# Nanobody variants against a Planctomycetota endonuclease

The target was an endonuclease from a Planctomycetota bacterium.

Target sequence: MGNSCVKEVGAGIGQRVVVVLPLPPRELSPNARPHWAAKARAVRQYRETAYLSSLAVRPARPLHAARVTSRFFFRTQRRRDRDNLLASLKPAFDGIADARVVANDAGMIHMPVEQYVDRTDPRVEIAVETLP

Starting nanobody, numbered sequentially along the chain: QVQLVESGGGLVRPGGSLRLSCAASGSFLSSSWPGWYRQAPGKQRELVARITPGGSTIYADSVKGRFTISRDNAKNAVYLQMNSLKPEDTAVYYCNAINSDDSSSMYWGQGTQVTVSS

This is the structural model for those sequences.
């Protein structure tokens, strides 16, 4: 099994997939103040990136209700606001829904964002799994 | 400013092999997520394989076990070894690279045709 996509079946109840992405564009941070055109472009590009990555791991049929755990891996340890990190992933969640991993993003129940340090492999891992 | 140039496409019989190469100017690929995508006529573009800066690989289920992505940071290049080719692998293959720390920097190559046919 490759490190980028882990397909797991929970004990007797459902499916789990992991979408692996680069860290989001800086323009998507709630604290950023980019020109509107730059933000619109960043939204489109990250959504497309998430869509394409999700196609590689999507389940046979969309999950209707899913627990979503977003894990950030940064090069360095810094204090970062979890709500801002989650907000920066909105286009990624839209892209995951575009790929039919879930029926729509309204069915996603977001767990608290997790943060880790990985000096060699900065990334976001978005685990999407069926609710029990 | 950054150019990605694919090579190695062509016509091959089912069961055959091809190796695609993607070269970039400078040292861009060493700090990026290079990957291979493909688009068959009438279909949406799909991820084939991607490799992270740390060397972790991502494959579409349809190519696992047959395709291998690798990178050579000294040559600023990324490769896709394609074995056991099937007619369903027929597509234009594109190299793509995304900055690992900030995905606002995204680049595509021009594409190289792979045709698997008797």
């Amino acid at each position: 099994m490759g490190n980028s996509c882990v397909k797991e079946v929970g004990a007797g109840i459902g499916q789990r997939v992991v979408v692996v992405l680069p860290l989001p564009p800086r323009e998507l941070s709630p604290n950023a103040r980019p020109h509107w055109a730059a933000k619109a472009r960043a939204v489109r590009q990250y959504r497309e990136t998430a869509y394409l990555s999700s196609l590689a791991v999507r389940p046979a049929r969309p999950l209707h209700a899913a627990r979503v755990t977003s894990r950030f891996f940064f090069r360095t340890q810094r204090r970062r606001d979890r709500d801002n990190l989650l907000a920066s992933l909105k286009p990624a969640f839209d892209g995951i829904a575009d790929a039919r991993v879930v029926a729509n993003d309204a069915g996603m129940i977001h767990m608290p964002v997790e943060q880790y340090v990985d000096r060699t492999d900065p990334r976001v891992e978005i685990a999407v799994e069926t609710l029990p | 400013q950054v150019q990605l140039v694919e090579s190695g496409g062509g016509l091959v019989r089912p069961g055959g092999s091809l190796r695609l190469s993607c070269a970039a100017s400078g040292s861009f690929l060493s700090s990026s997520w290079p990957g291979w995508y493909r688009q068959a006529p009438g279909k949406q573009r799909e991820l084939v394989a991607r490799i992270t800066p740390g060397g972790s690989t991502i494959y579409a289920d349809s190519v696992k076990g047959r395709f291998t992505i690798s990178r050579d940071n000294a040559k600023n290049a990324v490769y896709l070894q394609m074995n056991s080719l099937k007619p369903e692998d027929t597509a234009v293959y594109y190299c793509n690279a995304i900055n690992s720390d900030d995905s606002s920097s995204m680049y595509w190559g021009q594409g190289t045709q792979v045709t698997v046919s008797s």

All structures and binding effects here are model predictions, and experiments might show something different.

## Trp33Leu and Ser56Met

When the binder took on Trp33Leu in CDR1 and Ser56Met in CDR2, its predicted engagement with the target was severely impaired. Trp33 had covered the target's Val20, Leu21, Pro22 and Arg123, while Ser56 only grazed Asp121. The variant could not be placed reliably, so neither replacement could be blamed individually. The starting design remained the current lead.

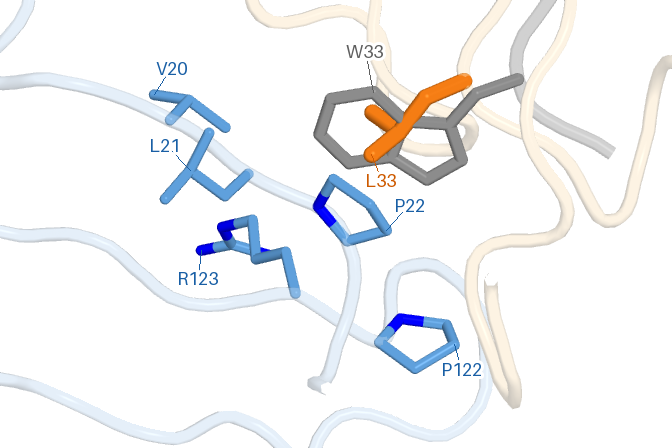
Trp33Leu is shown near Val20, Leu21, Pro22 and Arg123, with the old side chain gray, the new one orange and target residues blue. Only one of the repeated predictions is pictured each time, with dashes for its possible hydrogen bonds; the text counts only contacts that most of the models share.

## Tyr59Arg and Asp102Phe

Once Tyr59Arg in CDR2 and Asp102Phe in CDR3 were made, the modelled interaction stayed about level with the current lead's. Tyr59 had only brushed the target's Ala56, whereas Asp102 had formed a salt bridge and a hydrogen bond with Arg26. Neither new residue held a lasting contact, and the binder's Ser103 lost a hydrogen bond to Leu23, although Ile98 reached Thr49. Removing Asp102's charge from beside the target's negative Glu27 may have offset the losses. The pair was not kept.

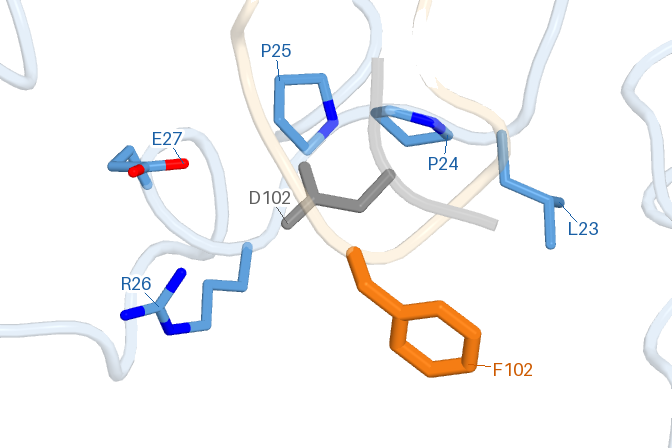
Asp102Phe is shown with target residues Leu23, Pro25, Arg26 and Glu27.

## Ile98Val and Ser103Ala

With Ile98Val and Ser103Ala in CDR3, the variant was predicted to outperform the current lead. Val98 kept isoleucine's contact with the target's Pro22. Ser103 had touched Pro22 and hydrogen-bonded to the Leu23 backbone; Ala103 lacked those bonds in this model but nestled against Pro22, Pro25 and Tyr46. A methyl group plausibly suited these rings better than a hydroxyl did. Both replacements were carried forward.

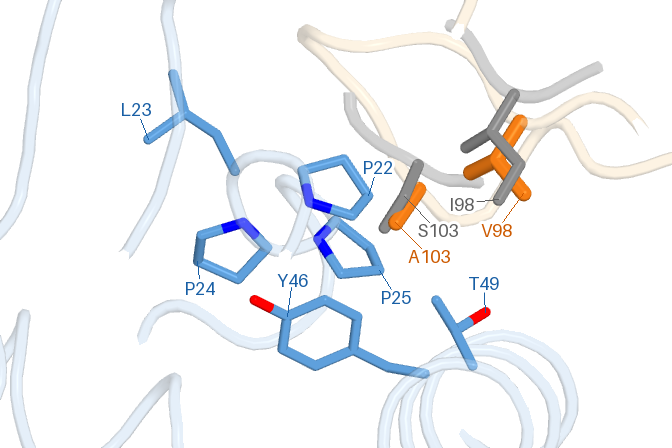
Ser103Ala and Ile98Val are shown with target residues Pro22, Leu23, Pro25, Tyr46 and Thr49.

## Trp33Phe and Val98Ile

In a word, the prediction for Trp33Phe with Val98Ile was worse. The smaller ring at binder position 33 retained the target's Leu21 and Pro22 but lost Val20 and Arg123, while Ile98 added Thr49 to its Pro22 contact. CDR2 gained contacts with Val20, Thr120 and Pro122, but Ala103 slipped off Pro22. The losses may have outweighed the gains, and the current lead stood.

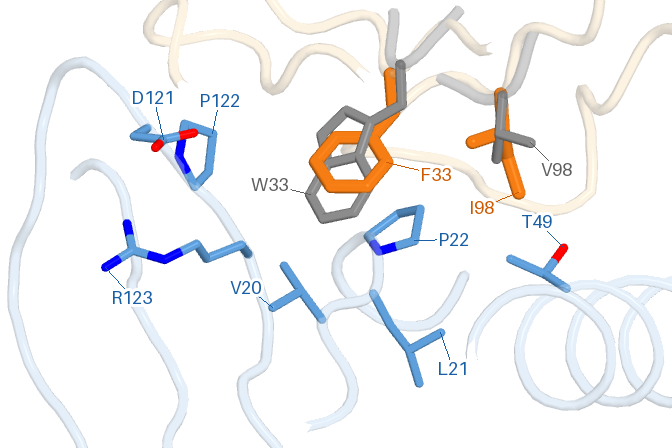
Trp33Phe and Val98Ile are shown with target residues Val20, Leu21, Pro22, Thr49 and Arg123.

## Trp33Phe and Asp101Trp

With Trp33Phe and Asp101Trp together, the computed interaction was badly undermined. No dependable binding arrangement emerged, and the variant was dropped. Besides shrinking the ring over the target's Val20 to Pro22 stretch, it removed the CDR3 carboxylate that had paired with the target's Arg75. A bulky, neutral tryptophan cannot form that salt bridge, which may have contributed.

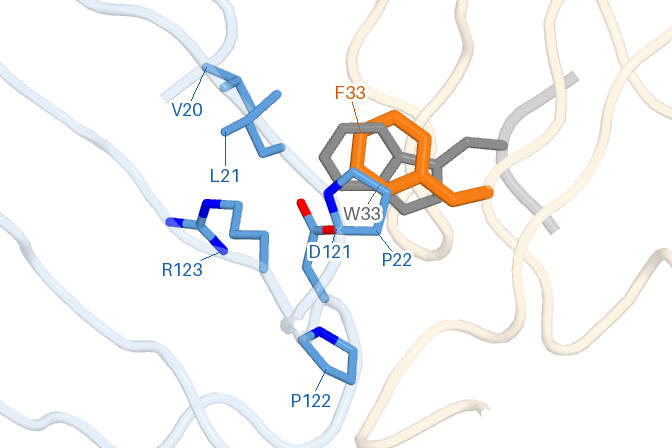
Trp33Phe is shown with target residues Val20, Leu21, Pro22 and Arg123.

## Ser100Ala and Ser105Asp

When CDR3 took on Ser100Ala and Ser105Asp, predicted engagement was enhanced. Ala100 kept serine's main-chain hydrogen bond with the target's Leu23, a bond that needs no hydroxyl. Position 105 had no persistent target contact before or after, but neighboring Ser104 gained a hydrogen bond to the target's Glu27. The benefit may therefore have come indirectly, through the way the loop sat. This variant became the current lead.

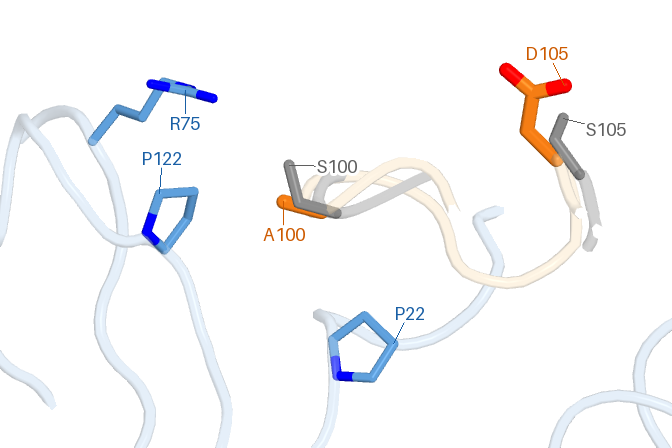
Ser100Ala and Ser105Asp are shown with target residues Pro22, Arg75 and Pro122.

## Gly54His and Met106Ser

Once Gly54His in CDR2 and Met106Ser in CDR3 were made, the modelled interaction was greatly weakened. Gly54's backbone had hydrogen-bonded to the target's Asp121, whereas histidine only skimmed Asp121 and Val20. Glycine may have allowed a close approach that a side chain hindered. The short Ser106 also lost methionine's contact with Gln45, and the Ser104 bond to Glu27 disappeared. Both replacements were discarded.

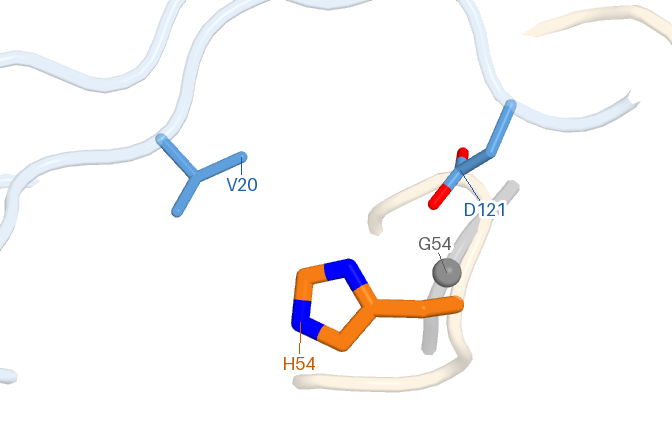
Gly54His is shown near target residues Val20 and Asp121, with the old binder laid onto the new pose.

## Trp33Phe and Val98Ile, with Ala100 and Asp105 present

With Trp33Phe and Val98Ile applied again, the variant was predicted to bind better than the current lead, and it took over that role. This time Phe33 retained tryptophan's whole footprint on the target's Val20, Leu21, Pro22 and Arg123. Ile98 stayed against Pro22, and the binder's Pro53 gained contact with Pro122. The same pair had been unfavorable before Ala100 and Asp105 arrived, suggesting that its effect depended on the rest of CDR3.

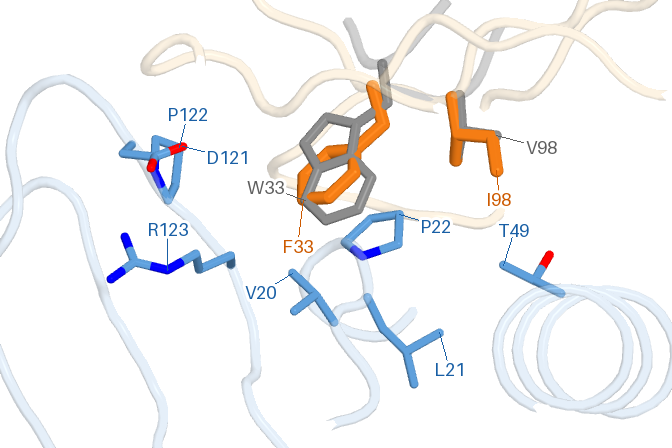
Trp33Phe and Val98Ile are shown with target residues Val20, Pro22, Thr49, Pro122 and Arg123.

## Ile58Arg and Tyr59Glu

The predicted effect of Ile58Arg with Tyr59Glu in CDR2 was best summed up as neutral. Arg58 lay against the target's Val57 as isoleucine had, perhaps using the nonpolar stem of its side chain. Glu59 gave up only tyrosine's faint contact with Ala56. Neither charge found a partner, and the current lead was retained.

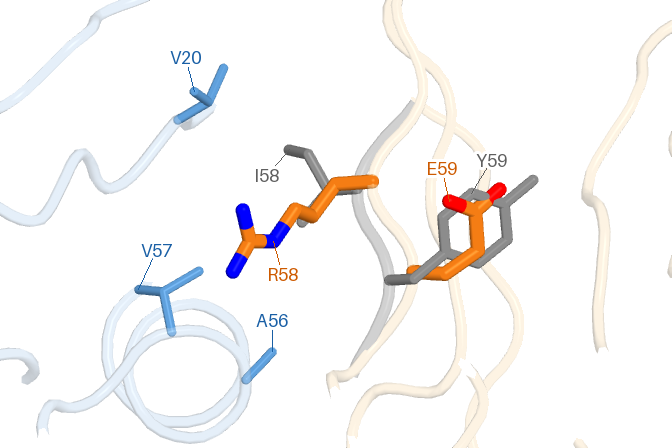
Ile58Arg and Tyr59Glu are shown with target residues Val20, Ala56 and Val57.

## Thr52Lys and Ser104Gln

Thr52Lys in CDR2 and Ser104Gln in CDR3 severely undermined the computed interaction. Thr52 had hydrogen-bonded to the target's Asp121, while Ser104 had rested against Pro25 and bonded to Glu27 and Gln45. The variant had no credible docked position and was set aside. Lysine might seem a natural partner for aspartate, but both new side chains were perhaps too long for sites that short hydroxyl groups had served.

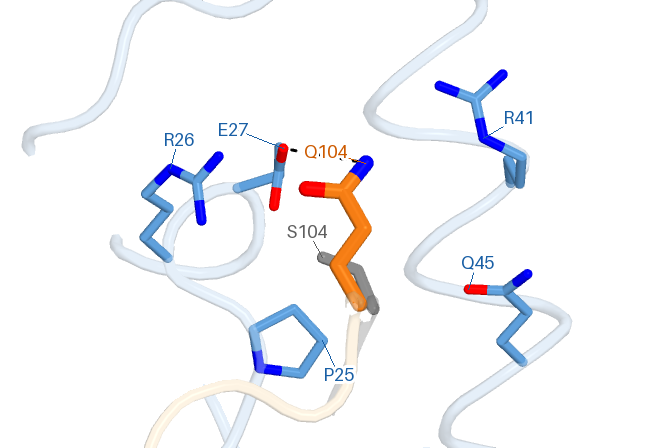
Ser104Gln is shown with target residues Pro25, Arg26, Glu27 and Gln45.

## Phe33Leu and Ile58Leu

When the binder took on Phe33Leu and Ile58Leu, its predicted engagement was impaired. Leu33 reached only the target's Pro22, giving up Val20, Leu21 and Arg123, and residue 58 shifted from Val57 to Ala56. On the target's Pro122, contact with the binder's Asp101 appeared as that with Pro53 vanished. Leucine remained hydrophobic but did not reproduce the ring's coverage, though that was not shown to be the cause. The current lead was unchanged.

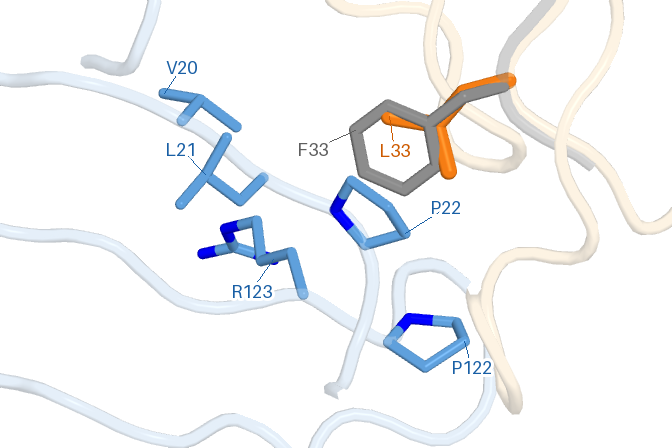
Phe33Leu is shown with target residues Val20, Leu21, Pro22 and Arg123.

## Asp101Tyr and Asp102Tyr

Once Asp101Tyr and Asp102Tyr were made in CDR3, the modelled interaction was much weaker, and no trustworthy complex emerged. Asp102 had been sitting near the target's like-charged Glu27, while Asp101 had held the salt bridge to Arg75. Since an aromatic residue had been tolerated at 102 earlier, losing Asp101 was the likelier cause, though adjacent bulky rings could also have crowded the loop. Neither was kept.

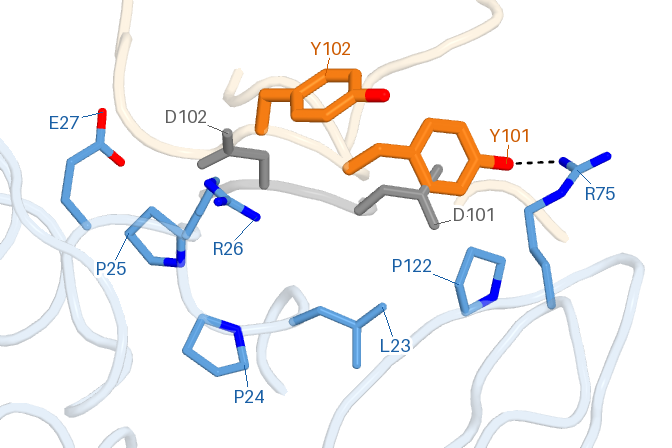
Asp101Tyr and Asp102Tyr are shown with target residues Arg26, Glu27, Arg75 and Pro122.

## Phe33Thr and Tyr59Asn

With Phe33Thr and Tyr59Asn, the variant was predicted to roughly match the current lead, which stayed in place. Thr33 kept only the target's Pro22 from phenylalanine's footprint, and Asn59 grazed Ala56 as tyrosine had. Threonine thus lost the same contacts as leucine without a comparable penalty, a difference the contacts did not explain.

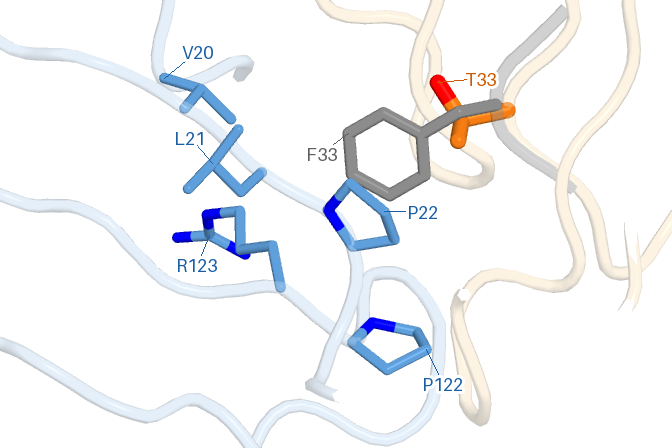
Phe33Thr is shown with target residues Val20, Leu21, Pro22 and Arg123.

## Phe33Leu and Tyr59Asp

The verdict predicted for Phe33Leu with Tyr59Asp was much worse, and the pair was dropped. Leu33 again touched only the target's Pro22, and Asp59 remained in marginal contact with Ala56. These contacts resembled those of the previous variant, so they could not account for the size of the decline. Every variant containing Leu33 had fared poorly, though always with another replacement alongside.

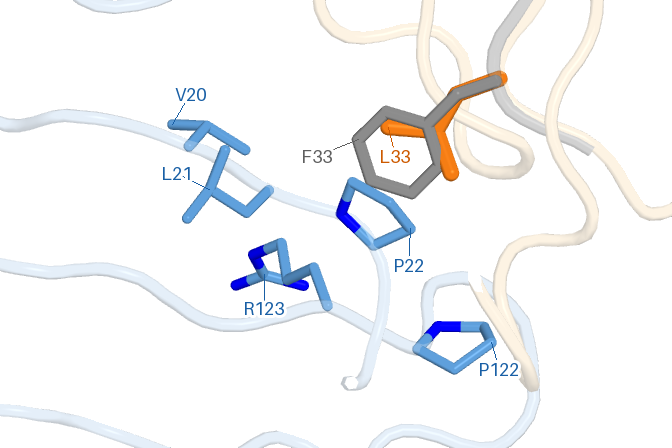
Phe33Leu is shown beside the target's Val20 to Pro22 stretch, Pro122 and Arg123.

## Phe33Tyr and Arg50Gln

Owing to Phe33Tyr and Arg50Gln, the computed interaction was undermined. Tyr33 still covered the target's Val20, Leu21 and Pro22 but lost Arg123. In CDR2, Arg50 had hydrogen-bonded to both the Val20 backbone and Ser53, whereas glutamine merely brushed Ser53. The shorter side chain probably could not bridge that span, although tyrosine's added hydroxyl may also have mattered. The current lead held.

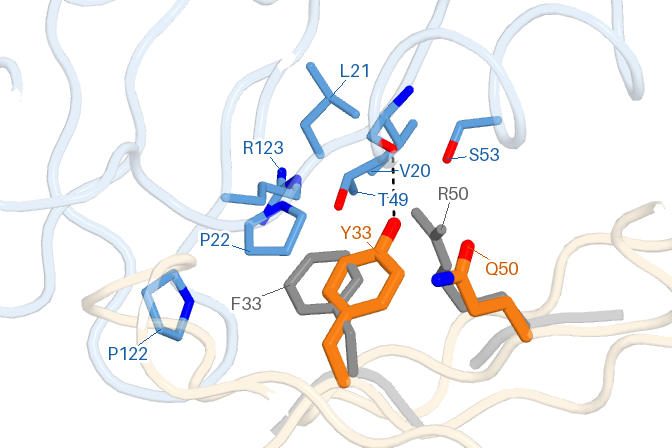
Phe33Tyr and Arg50Gln are shown with target residues Val20, Pro22, Ser53 and Arg123.

## Ala100Ile and Asp101Ser

When CDR3 took on Ala100Ile and Asp101Ser, predicted engagement fell sharply, leaving the binder's placement unresolved. Branched isoleucine may have crowded the spot where Ala100's main chain bonded to the target's Leu23. Serine removed the charge that paired with Arg75, so the pattern of collapse without Asp101 now extended to a small substitute. The variant was discarded.

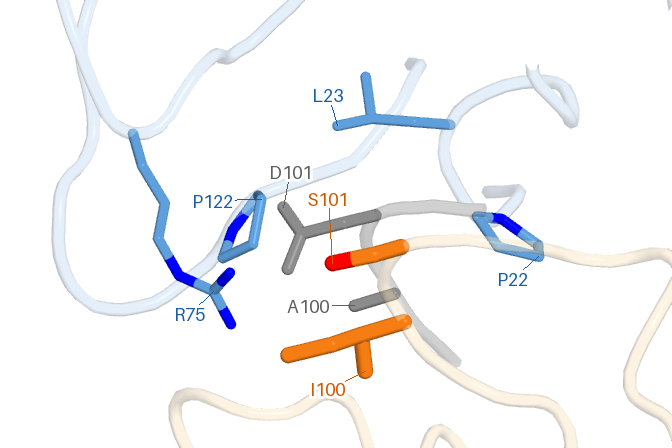
Ala100Ile and Asp101Ser are shown with target residues Pro22, Leu23, Arg75 and Pro122.

## Asn99Asp and Met106Asn

Once Asn99Asp and Met106Asn were made in CDR3, the modelled interaction was strengthened. Asp99 only skimmed the target's Pro22, as asparagine had, and Asn106 traded methionine's packing against Gln45 for light contact with Gln45 and Thr49. The gains appeared nearby: the binder's Asp105 formed a salt bridge with Arg26, Ser104 also settled against Arg26, and Asp101 reached Pro122. The replacements may have helped position the loop, and both entered the current lead.

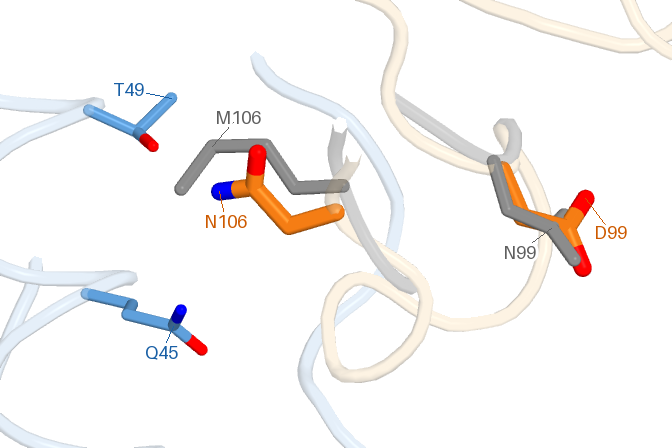
Met106Asn and Asn99Asp are shown with target residues Gln45 and Thr49.

## Phe33Asn and Ser56Ile

With Phe33Asn and Ser56Ile, the variant was expected to bind about as well as the current lead. Asn33 retained only a glancing contact with the target's Pro22, and the binder's Pro53 left Pro122. Ile56, however, leaned against Arg123, where serine had only grazed Asp121. This new contact may have partly compensated for the missing ring. The pair was not adopted.

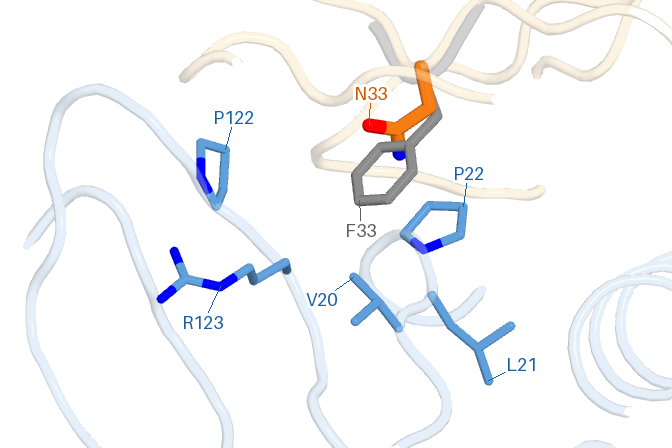
Phe33Asn is shown with target residues Val20, Leu21, Pro22 and Arg123.

## The final design and what the target favors

The best design was the one completed by Asn99Asp and Met106Asn, which also carried Trp33Phe, Ser100Ala, Ser103Ala and Ser105Asp, with Ile98 restored. It had a confidently modelled interface and was predicted to bind far better than the start.

Final sequence: QVQLVESGGGLVRPGGSLRLSCAASGSFLSSSFPGWYRQAPGKQRELVARITPGGSTIYADSVKGRFTISRDNAKNAVYLQMNSLKPEDTAVYYCNAIDADDASDNYWGQGTQVTVSS

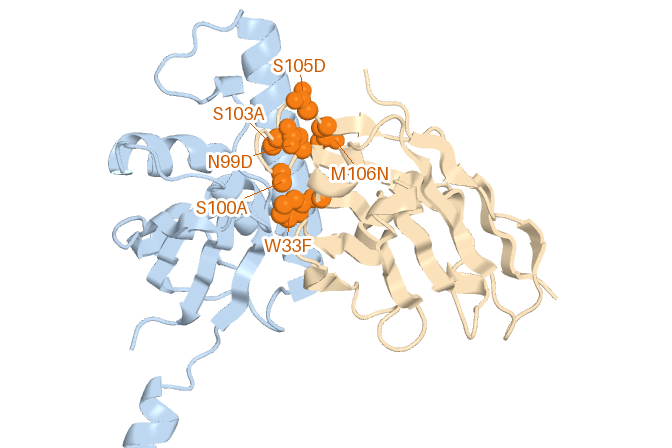
The whole final complex is shown with the target pale blue, the binder pale orange and the side chains that differ from the start as orange spheres.

The predictions favored a compact, acidic CDR3 along the target's Pro22 to Glu27 stretch. The binder's Ala100 and Ala103 bonded to Leu23 through their main chains, Ile98 supplied nonpolar contact with Pro22 and Thr49, and Ser104 offered a short hydrogen-bond donor to Glu27. Asp101, opposite Arg75, appeared to be the most important charge. Asp102 and Asp105 both paired with Arg26, although Asp102 had been replaceable in the starting design.

Outside CDR3, the favored design placed Phe33 over the target's Val20, Leu21, Pro22 and Arg123, though variants with threonine or asparagine there held level. It kept the long Arg50 for bonding to Val20 and Ser53, and the small Thr52 and Gly54 beside Asp121. The binder's framework residues Tyr37 and Gln44, never varied, met Leu52 and Tyr51. Binder positions 58 and 59 accepted charged residues without a predicted gain.

Because replacements always came in pairs, the cautions remain inferences. The predictions argued against removing Asp101, shortening Arg50, placing leucine at 33, or enlarging the small binder residues at 52, 54, 100 and 104.